The starting design is a 94-residue, three-helix minibinder that lies along the helices of its target, a WXG100 family type VII secretion target protein from Mycobacteroides. All structures and effects on binding described here are computational predictions, not measurements.

Target sequence: MGDYKFDINGMDPNARSDAADAASKIVHMSENAGHIQAADMLRARDHFDAALRQWGEPPSMEGWGDLPTGQDVSKQYQQSHQVTRGLLTSMRATCQQLADHFLAMEMLYLNTEERNGRRINPYKDGTTTVGY

Starting design: MRRSTISFLENYERNLDRQLEQIEELEEFIEDAGGSRVLRRMFRKQLRFIEKLHELLSELIAAVKRYARSDDPDTRDEVEDARDELRDFLEGRR

Folding the sequences together gives this model.
Amino acid sequence: MGDYKFDINGMDPNARSDAADAASKIVHMSENAGHIQAADMLRARDHFDAALRQWGEPPSMEGWGDLPTGQDVSKQYQQSHQVTRGLLTSMRATCQQLADHFLAMEMLYLNTEERNGRRINPYKDGTTTVGY
Amino acid sequence: MRRSTISFLENYERNLDRQLEQIEELEEFIEDAGGSRVLRRMFRKQLRFIEKLHELLSELIAAVKRYARSDDPDTRDEVEDARDELRDFLEGRR
């Protein structure tokens, strides 16, 4: 269980622009839809983060020296470890980016709805906290 | 082949087993999570790739253990085949 503090003003400008573009295409957004989607992504992020911590650093290959193909096997093990760590890192980063995207998209959508007099934007300062 | 070498390889197998448990937990979580069908498919594909990679690595380690116990041309060929299959999978990346 955790709290995620988001500030759209600290967001990468290109990512914020992508969220603005996505928000401009929404006809209707359900109440709290961005926060709900972000919470799911933050939970996924933490699962990938836990997997990364258990993955750790590649183990030492010094015991392979006695094997007929030990250098090749050691190389393949280390490459496999590094590829896996890279993919888990990328998946974690994607979850984080999507959480930010959904929150930014909701805030920007509500700005437009408030300008049009249809809904109040409670996130005018650009900040929110997501419980997940 | 040395007894300490076999024990060393068995430690690597235990590490792989723990890692596969984490991958299985991630697969289960992704299936239960809400969100985009496209995103779930993408994560599933990447987790399946990692799972296949670990399967091939586990088979390589098992082949090396067999060769360490029975030093003959057949077990040596098995090591080389497993090594080549893992390398080909990594270079083909999907």

Residues belong to the binder unless marked as the target's. Helix 1 runs from the loop around target W64, past target W55, to target H47 and A44. Helix 2 lays mostly hydrophobic side chains along the stretch from target C95 back to V73, and helix 3 reaches a more polar edge at target D72 and Q76. Each step edits the running best, initially the starting design, and is compared with it.

Step 1 makes the edit L47E in helix 2, where the leucine rests against target M91. The predicted effect on binding is detrimental, and the edit is dropped. The variant cannot be placed on the target with confidence, probably because a carboxylate is costly to bury beside a methionine with no charged partner.

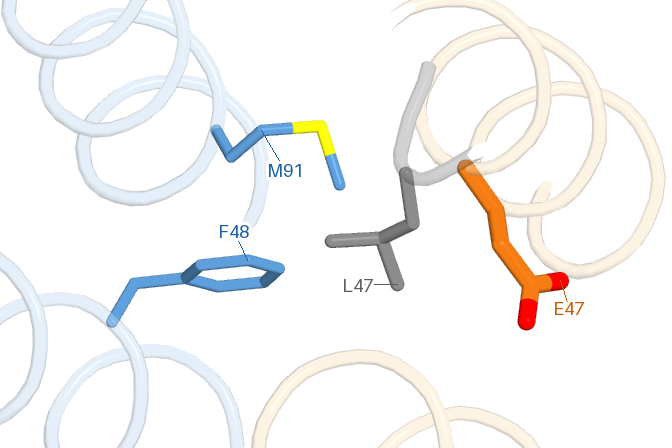
L47E near target F48 and M91, with the old side chain in gray, the new one in orange and target residues in blue. Here and below, any dashes link polar atoms that lie close in one sampled model; some don't hold up in repeat predictions, and the text doesn't count them.

Step 2 introduces Y67H at the far end of helix 2, where the tyrosine leans on target P68. The expected outcome for binding is essentially no change, and the starting design stays. Histidine keeps the proline contact, suggesting that a smaller ring serves about as well, and L90 picks up target Q79.

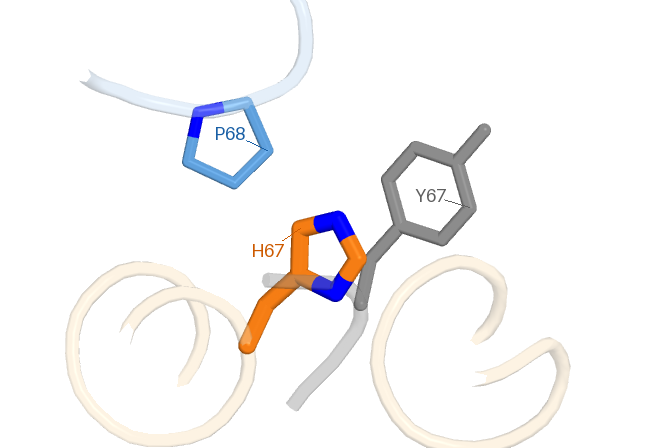
Y67H beside target P68.

Step 3 replaces the same tyrosine, still against target P68, through Y67E. The variant is predicted to outperform the running best and takes its place. E67 trades the proline contact for a hydrogen bond to target T69, while Y12 gains one to the backbone of target P59 and L90 again meets target Q79. That last contact also arises with histidine, so the new hydrogen bonds are the likelier source of the gain.

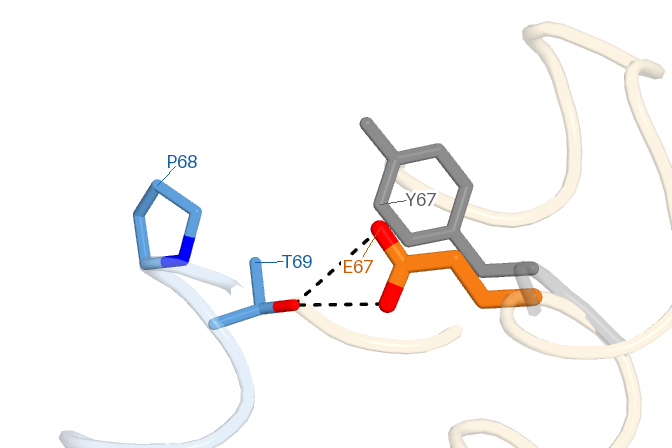
Y67E with target P68 and T69.

Step 4 tests I61R at a helix 2 position that contacts target W64. The variant shows greatly reduced predicted binding and is discarded. No reliable complex emerges. A long, charged side chain presumably fits poorly where a compact hydrophobic one meets the indole ring.

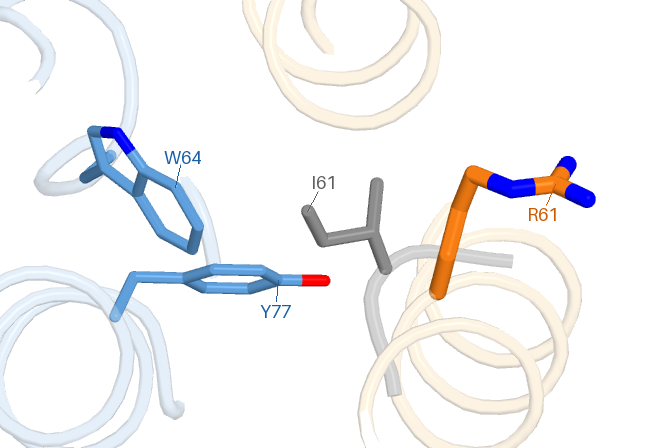
I61R near target W64 and Y77.

Step 5 applies L47V to the leucine facing target M91. With the running best as the baseline, the edit sharply lowers computed affinity and is rejected. The binding arrangement becomes uncertain. Valine is apolar but shorter and β-branched, so leucine's reach, or its greater preference for helices, may matter as well as its hydrophobicity.

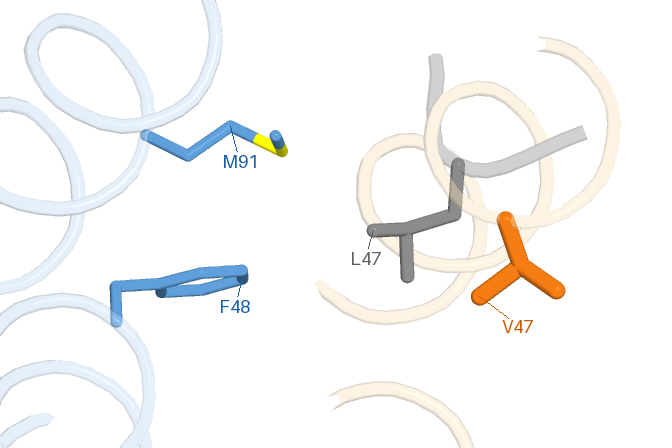
L47V laid onto the earlier design's pose, with target F48 and M91.

Step 6 makes the edit G34A in the loop between helices 1 and 2, where the glycine has no lasting contact with the target. The computed verdict is detrimental, so glycine stays. Alanine only grazes target D40, and V38 loses target M41. The turn may need glycine's backbone freedom to position the start of helix 2.

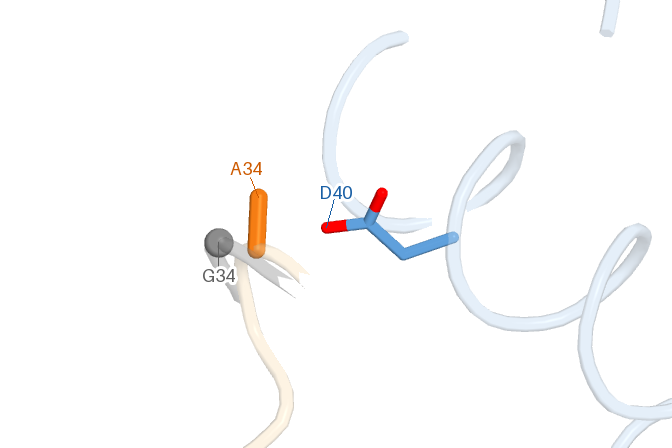
G34A near target D40.

Step 7 combines L39H and E67R at opposite ends of helix 2. L39 sits against target M41 and A44, and E67 hydrogen-bonds to target T69. The predicted outcome is a steep decline in binding, and neither edit is kept. The variant has no dependable placement. A rigid polar ring at 39 or the charge reversal at 67 could be responsible, but the two are not separated.

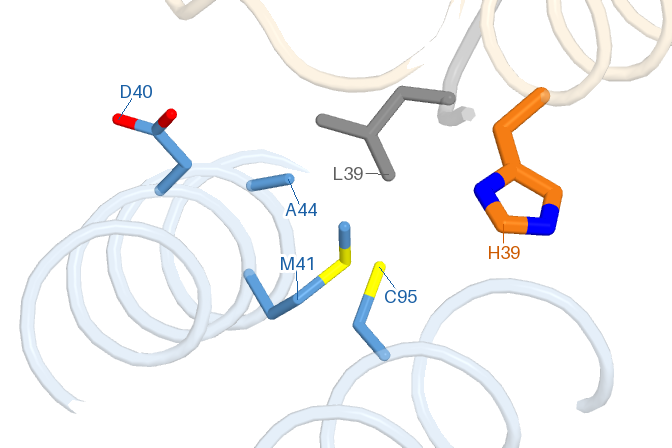
L39H laid onto the earlier design's pose, with target D40, M41, A44 and C95.

Step 8 pairs F8W with L39Y. F8 in helix 1 lies on target S60, G63 and W64, while L39 meets target M41 and A44. The pair is predicted to underperform the running best by a wide margin and is dropped. No convincing complex is found. Both edits add aromatic bulk, which one or both sites may be unable to accommodate.

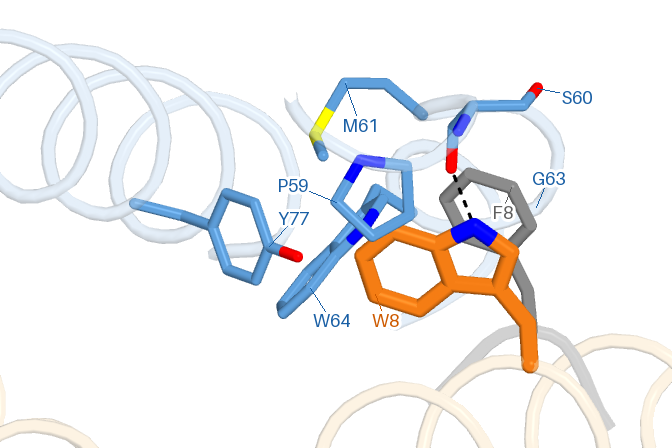
F8W among target P59, S60, M61, G63, W64 and Y77.

Step 9 introduces Y12L and L90R. Y12 in helix 1 contacts target P59, W64 and Y77, with hydrogen bonds to target W64 and the backbone of target P59 and S60. L90 in helix 3 touches target Q79. The variant shows improved predicted binding and becomes the running best. L12 keeps the packing without the hydrogen bonds, although L9 loosens from target W64. R90 hydrogen-bonds to target Q76, Q79 and S80 and rests on target V83. Its guanidinium group plausibly suits this patch of amides and a hydroxyl, though either edit could contribute.

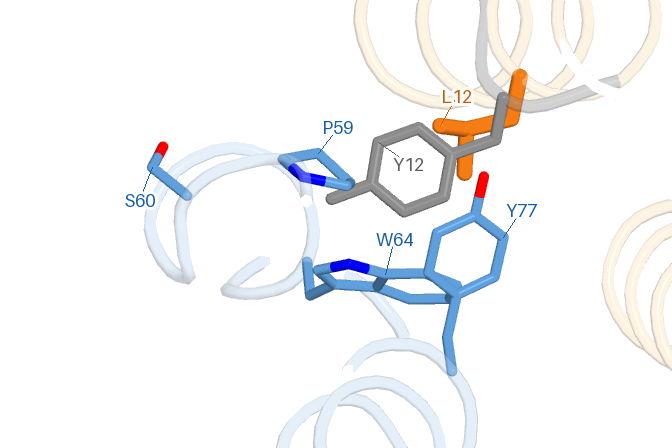
Y12L with target P59, S60, W64 and Y77.

Step 10 combines F43L and E91R. F43 in helix 2 nestles among target F48, M91, T94 and C95, whereas E91 in helix 3 makes no consistent contact. Together the edits greatly lower expected affinity and are rejected. L43 no longer reaches target T94 and, among other shifts, L47 loses target M91. R91 also stays unengaged, so an underfilled pocket at 43 is the likelier cause, though it is not isolated.

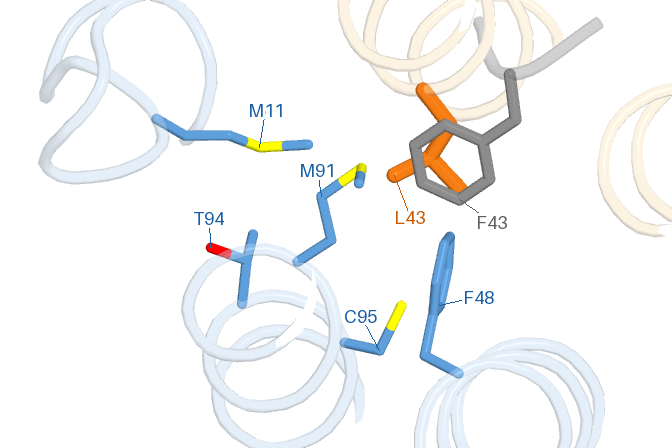
F43L among target M11, F48, M91, T94 and C95.

Step 11 tests L26R in helix 1, where the leucine lies against target H47 and F48. The edit is predicted to be detrimental and is not kept. Arginine retains both contacts and adds a hydrogen bond to the backbone of target H47. Elsewhere L9 and L47 gain contacts, while L86 loses target Q76. The cost of placing a charge at this aromatic patch may outweigh the added bond.

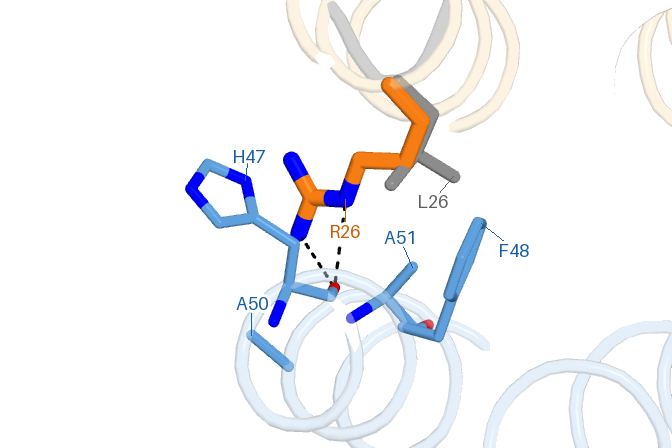
L26R with target H47, F48, A50 and A51, the old binder laid onto the new pose.

Step 12 makes the edits L26Y and F43I, replacing the leucine on target H47 and F48 and the phenylalanine among target F48, M91, T94 and C95. The modelled outcome is a large decline in binding, and both are discarded. Y26 keeps its neighbors and hydrogen-bonds to the backbone of target H47 and A51, but I43 holds only target M91, and L39 shifts from target M41 and A44 to L98. Loss of the ring at 43 is again a plausible cause, although tyrosine's bulk may contribute.

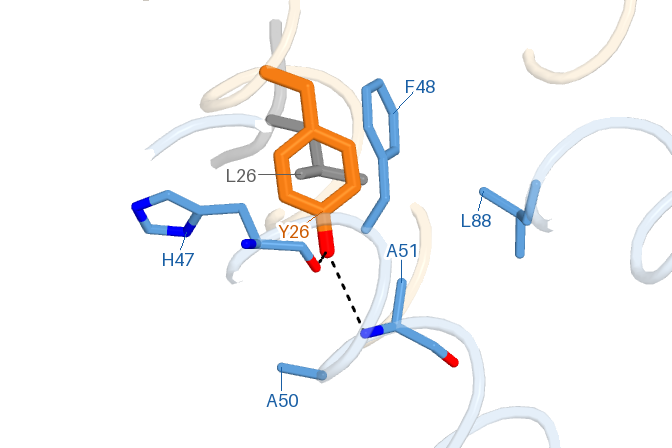
L26Y with target H47, F48, A50, A51 and L88.

Step 13 applies L12M to the leucine that contacts target P59, W64 and Y77. In the prediction it underperforms the running best, so leucine remains. Methionine keeps the aromatic partners, but both it and F8 lose target P59, and some helix 2 contacts lapse. Leucine's branched shape may seat against the rings better than a flexible, linear chain.

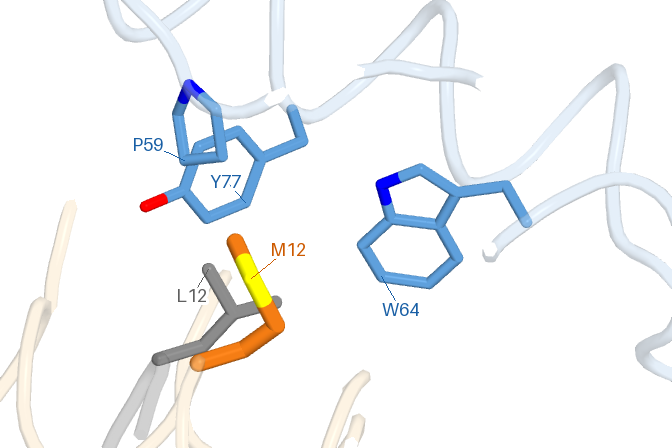
L12M with target P59, W64 and Y77.

Step 14 introduces I61Y, where the isoleucine now touches target W64 and Y77. The variant shows reduced computed binding and is set aside. Tyrosine keeps target W64, but neither it nor L16 contacts target Y77. Together with the arginine result, this suggests that the site has little room for large side chains with polar tips.

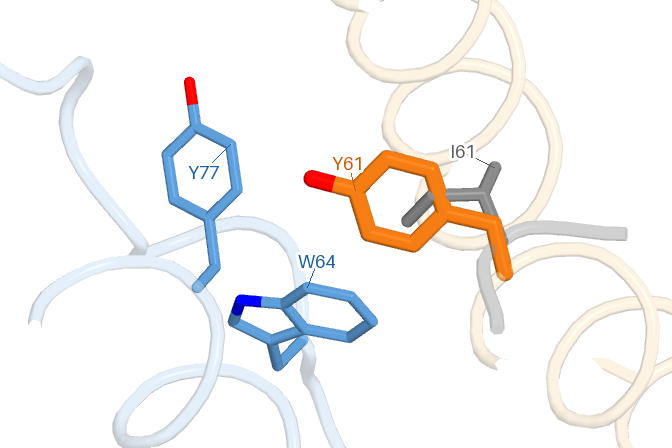
I61Y beside target W64 and Y77.

Step 15 pairs L9A with R90L. L9 in helix 1 only brushes target W64 and L67, while R90 hydrogen-bonds to target Q76, Q79 and S80. Relative to the running best, the pair lowers predicted affinity and is dropped. A9 settles against target W64 as nearby contacts rearrange, and L90 retains only target V83. The lost hydrogen bonds offer a likely explanation, though the alanine's share is unknown.

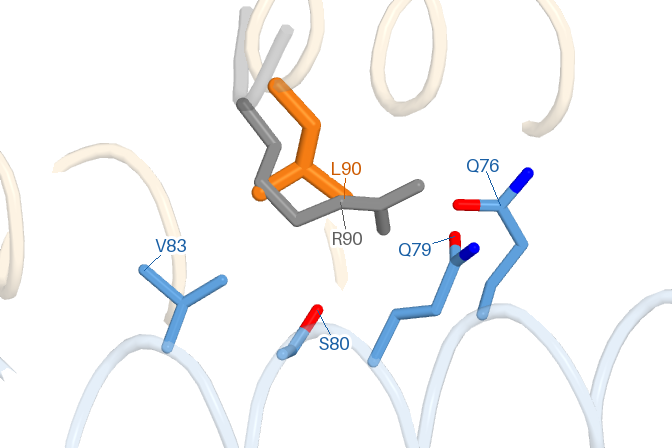
R90L with target Q76, Q79, S80 and V83.

Step 16 tests L53K in the middle of helix 2, where the leucine covers target S80. The modelled effect is detrimental, and leucine stays. Lysine hydrogen-bonds to target S80 and T84 and touches target V83, but I50 loses target L88 and L57 moves from target S80 to Q76. The new bonds probably do not repay the cost of partly burying a charge and disturbing its neighbors.

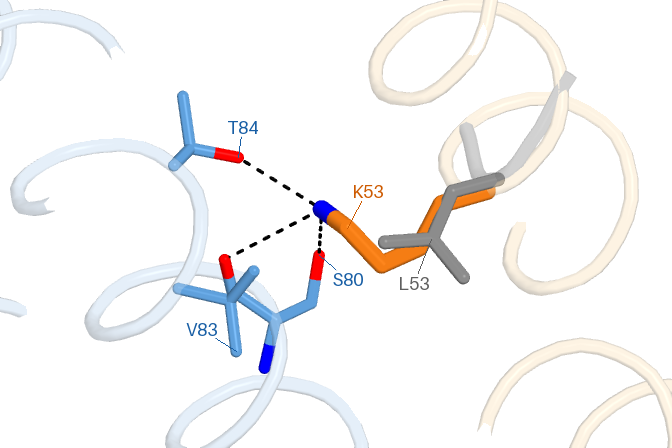
L53K with target S80, V83 and T84, the old binder laid onto the new pose.

Step 17 makes the edit L47R at the leucine against target M91. The expected outcome is a severe decline in binding, and the edit is rejected. No trustworthy arrangement is obtained. With glutamate, valine and arginine all disfavored, the position appears to need both leucine's shape and its apolar character.

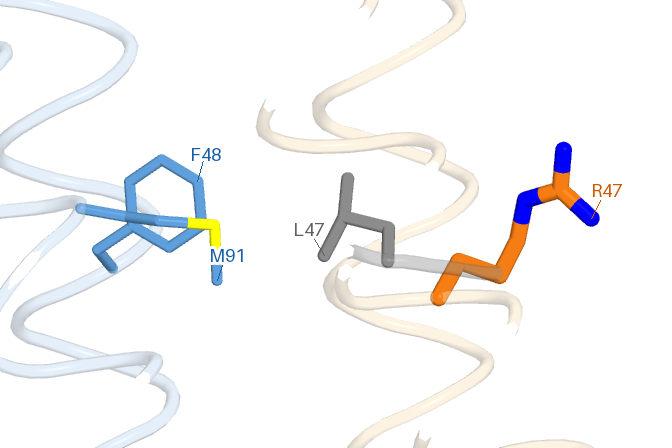
L47R laid onto the earlier design's pose, with target F48 and M91.

Step 18 introduces F29Y near the end of helix 1, where the ring lies on target R43, A44 and H47. The variant is computed to outperform the running best and replaces it. Tyrosine keeps target A44 and H47, L9 regains target W64 and R83 contacts target D72, while a few other contacts lapse. A hydroxyl may suit this partly polar rim, but it forms no hydrogen bond to the target here, and the contacts do not clearly explain the gain.

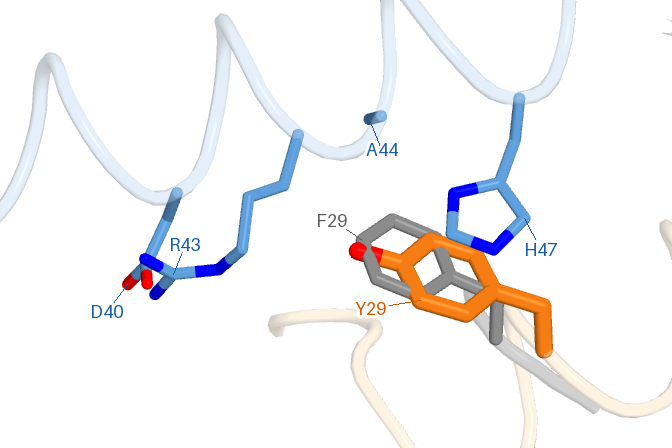
F29Y with target D40, R43, A44 and H47.

Step 19 combines F8K and L39K. F8 now lies on target M61, G63 and W64, and L39 on target M41 and A44. The variant shows improved predicted binding, and both edits are carried forward. K8 still contacts target G63 and W64. K39 keeps leucine's partners and adds a salt bridge to target D40, while Y29 gains a hydrogen bond to the backbone of target A44. Unlike the rings tried at 39, lysine offers a slender hydrocarbon stem and a positive tip. This may explain the gain, although the edits are not tested separately.

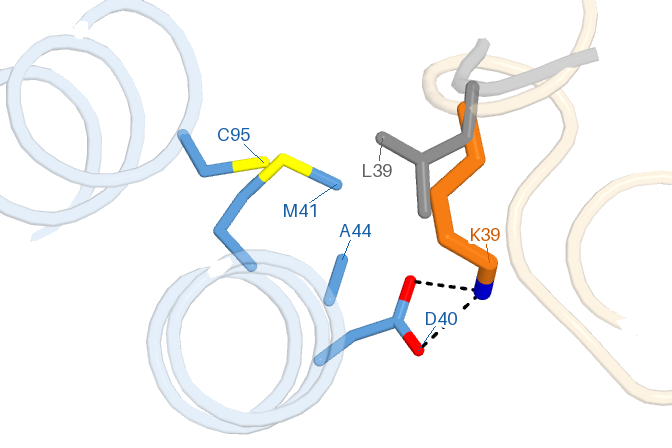
L39K with target D40, M41, A44 and C95.

The overall best design carries F8K, Y12L, F29Y, L39K, Y67E and L90R. It is predicted to bind far better than the starting design, and its interface is modelled with confidence.

Final design: MRRSTISKLENLERNLDRQLEQIEELEEYIEDAGGSRVKRRMFRKQLRFIEKLHELLSELIAAVKREARSDDPDTRDEVEDARDELRDFREGRR

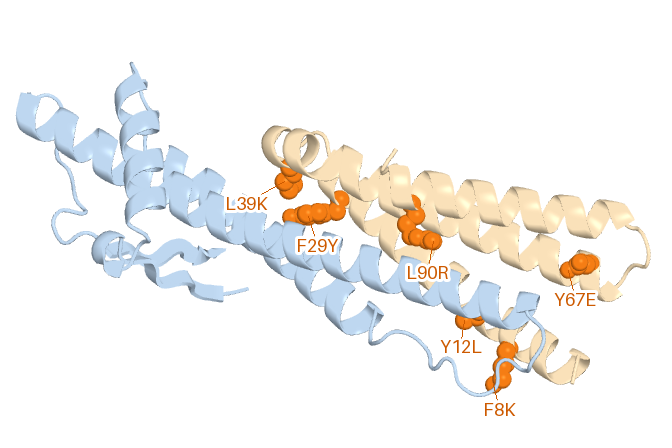
The final complex, with the target in pale blue, the binder in pale orange and side chains that differ from the start as orange spheres.

Against this target, the predictions favor a closely fitted hydrophobic center. It has an aromatic F43 among target F48, M91, T94 and C95, leucine at 47 against target F48 and M91, leucine at 26 on target H47 and F48, and leucine at 53 over target S80. Near target W64 and Y77, they favor branched apolar residues such as L12 and I61, although I61 makes no steady contact in the final complex.

At the rim, the predictions favor polar side chains with nearby partners: K39 by target D40, R90 by target Q76 and Q79, and Y29 by target A44. Lysine is accepted at 8, though the support for all three basic residues comes from paired edits. Glutamate is preferred to tyrosine or histidine at 67, even though R76 supplies the hydrogen bond to target T69 in the final complex. The predictions disfavor charges at 26, 47, 53 and 61, valine at 47, tyrosine at 61, methionine at 12 and alanine in place of G34. Paired edits also argue against smaller residues at 43 and rings at 39. Extra hydrogen bonds are not expected to make up for disturbed packing in the center.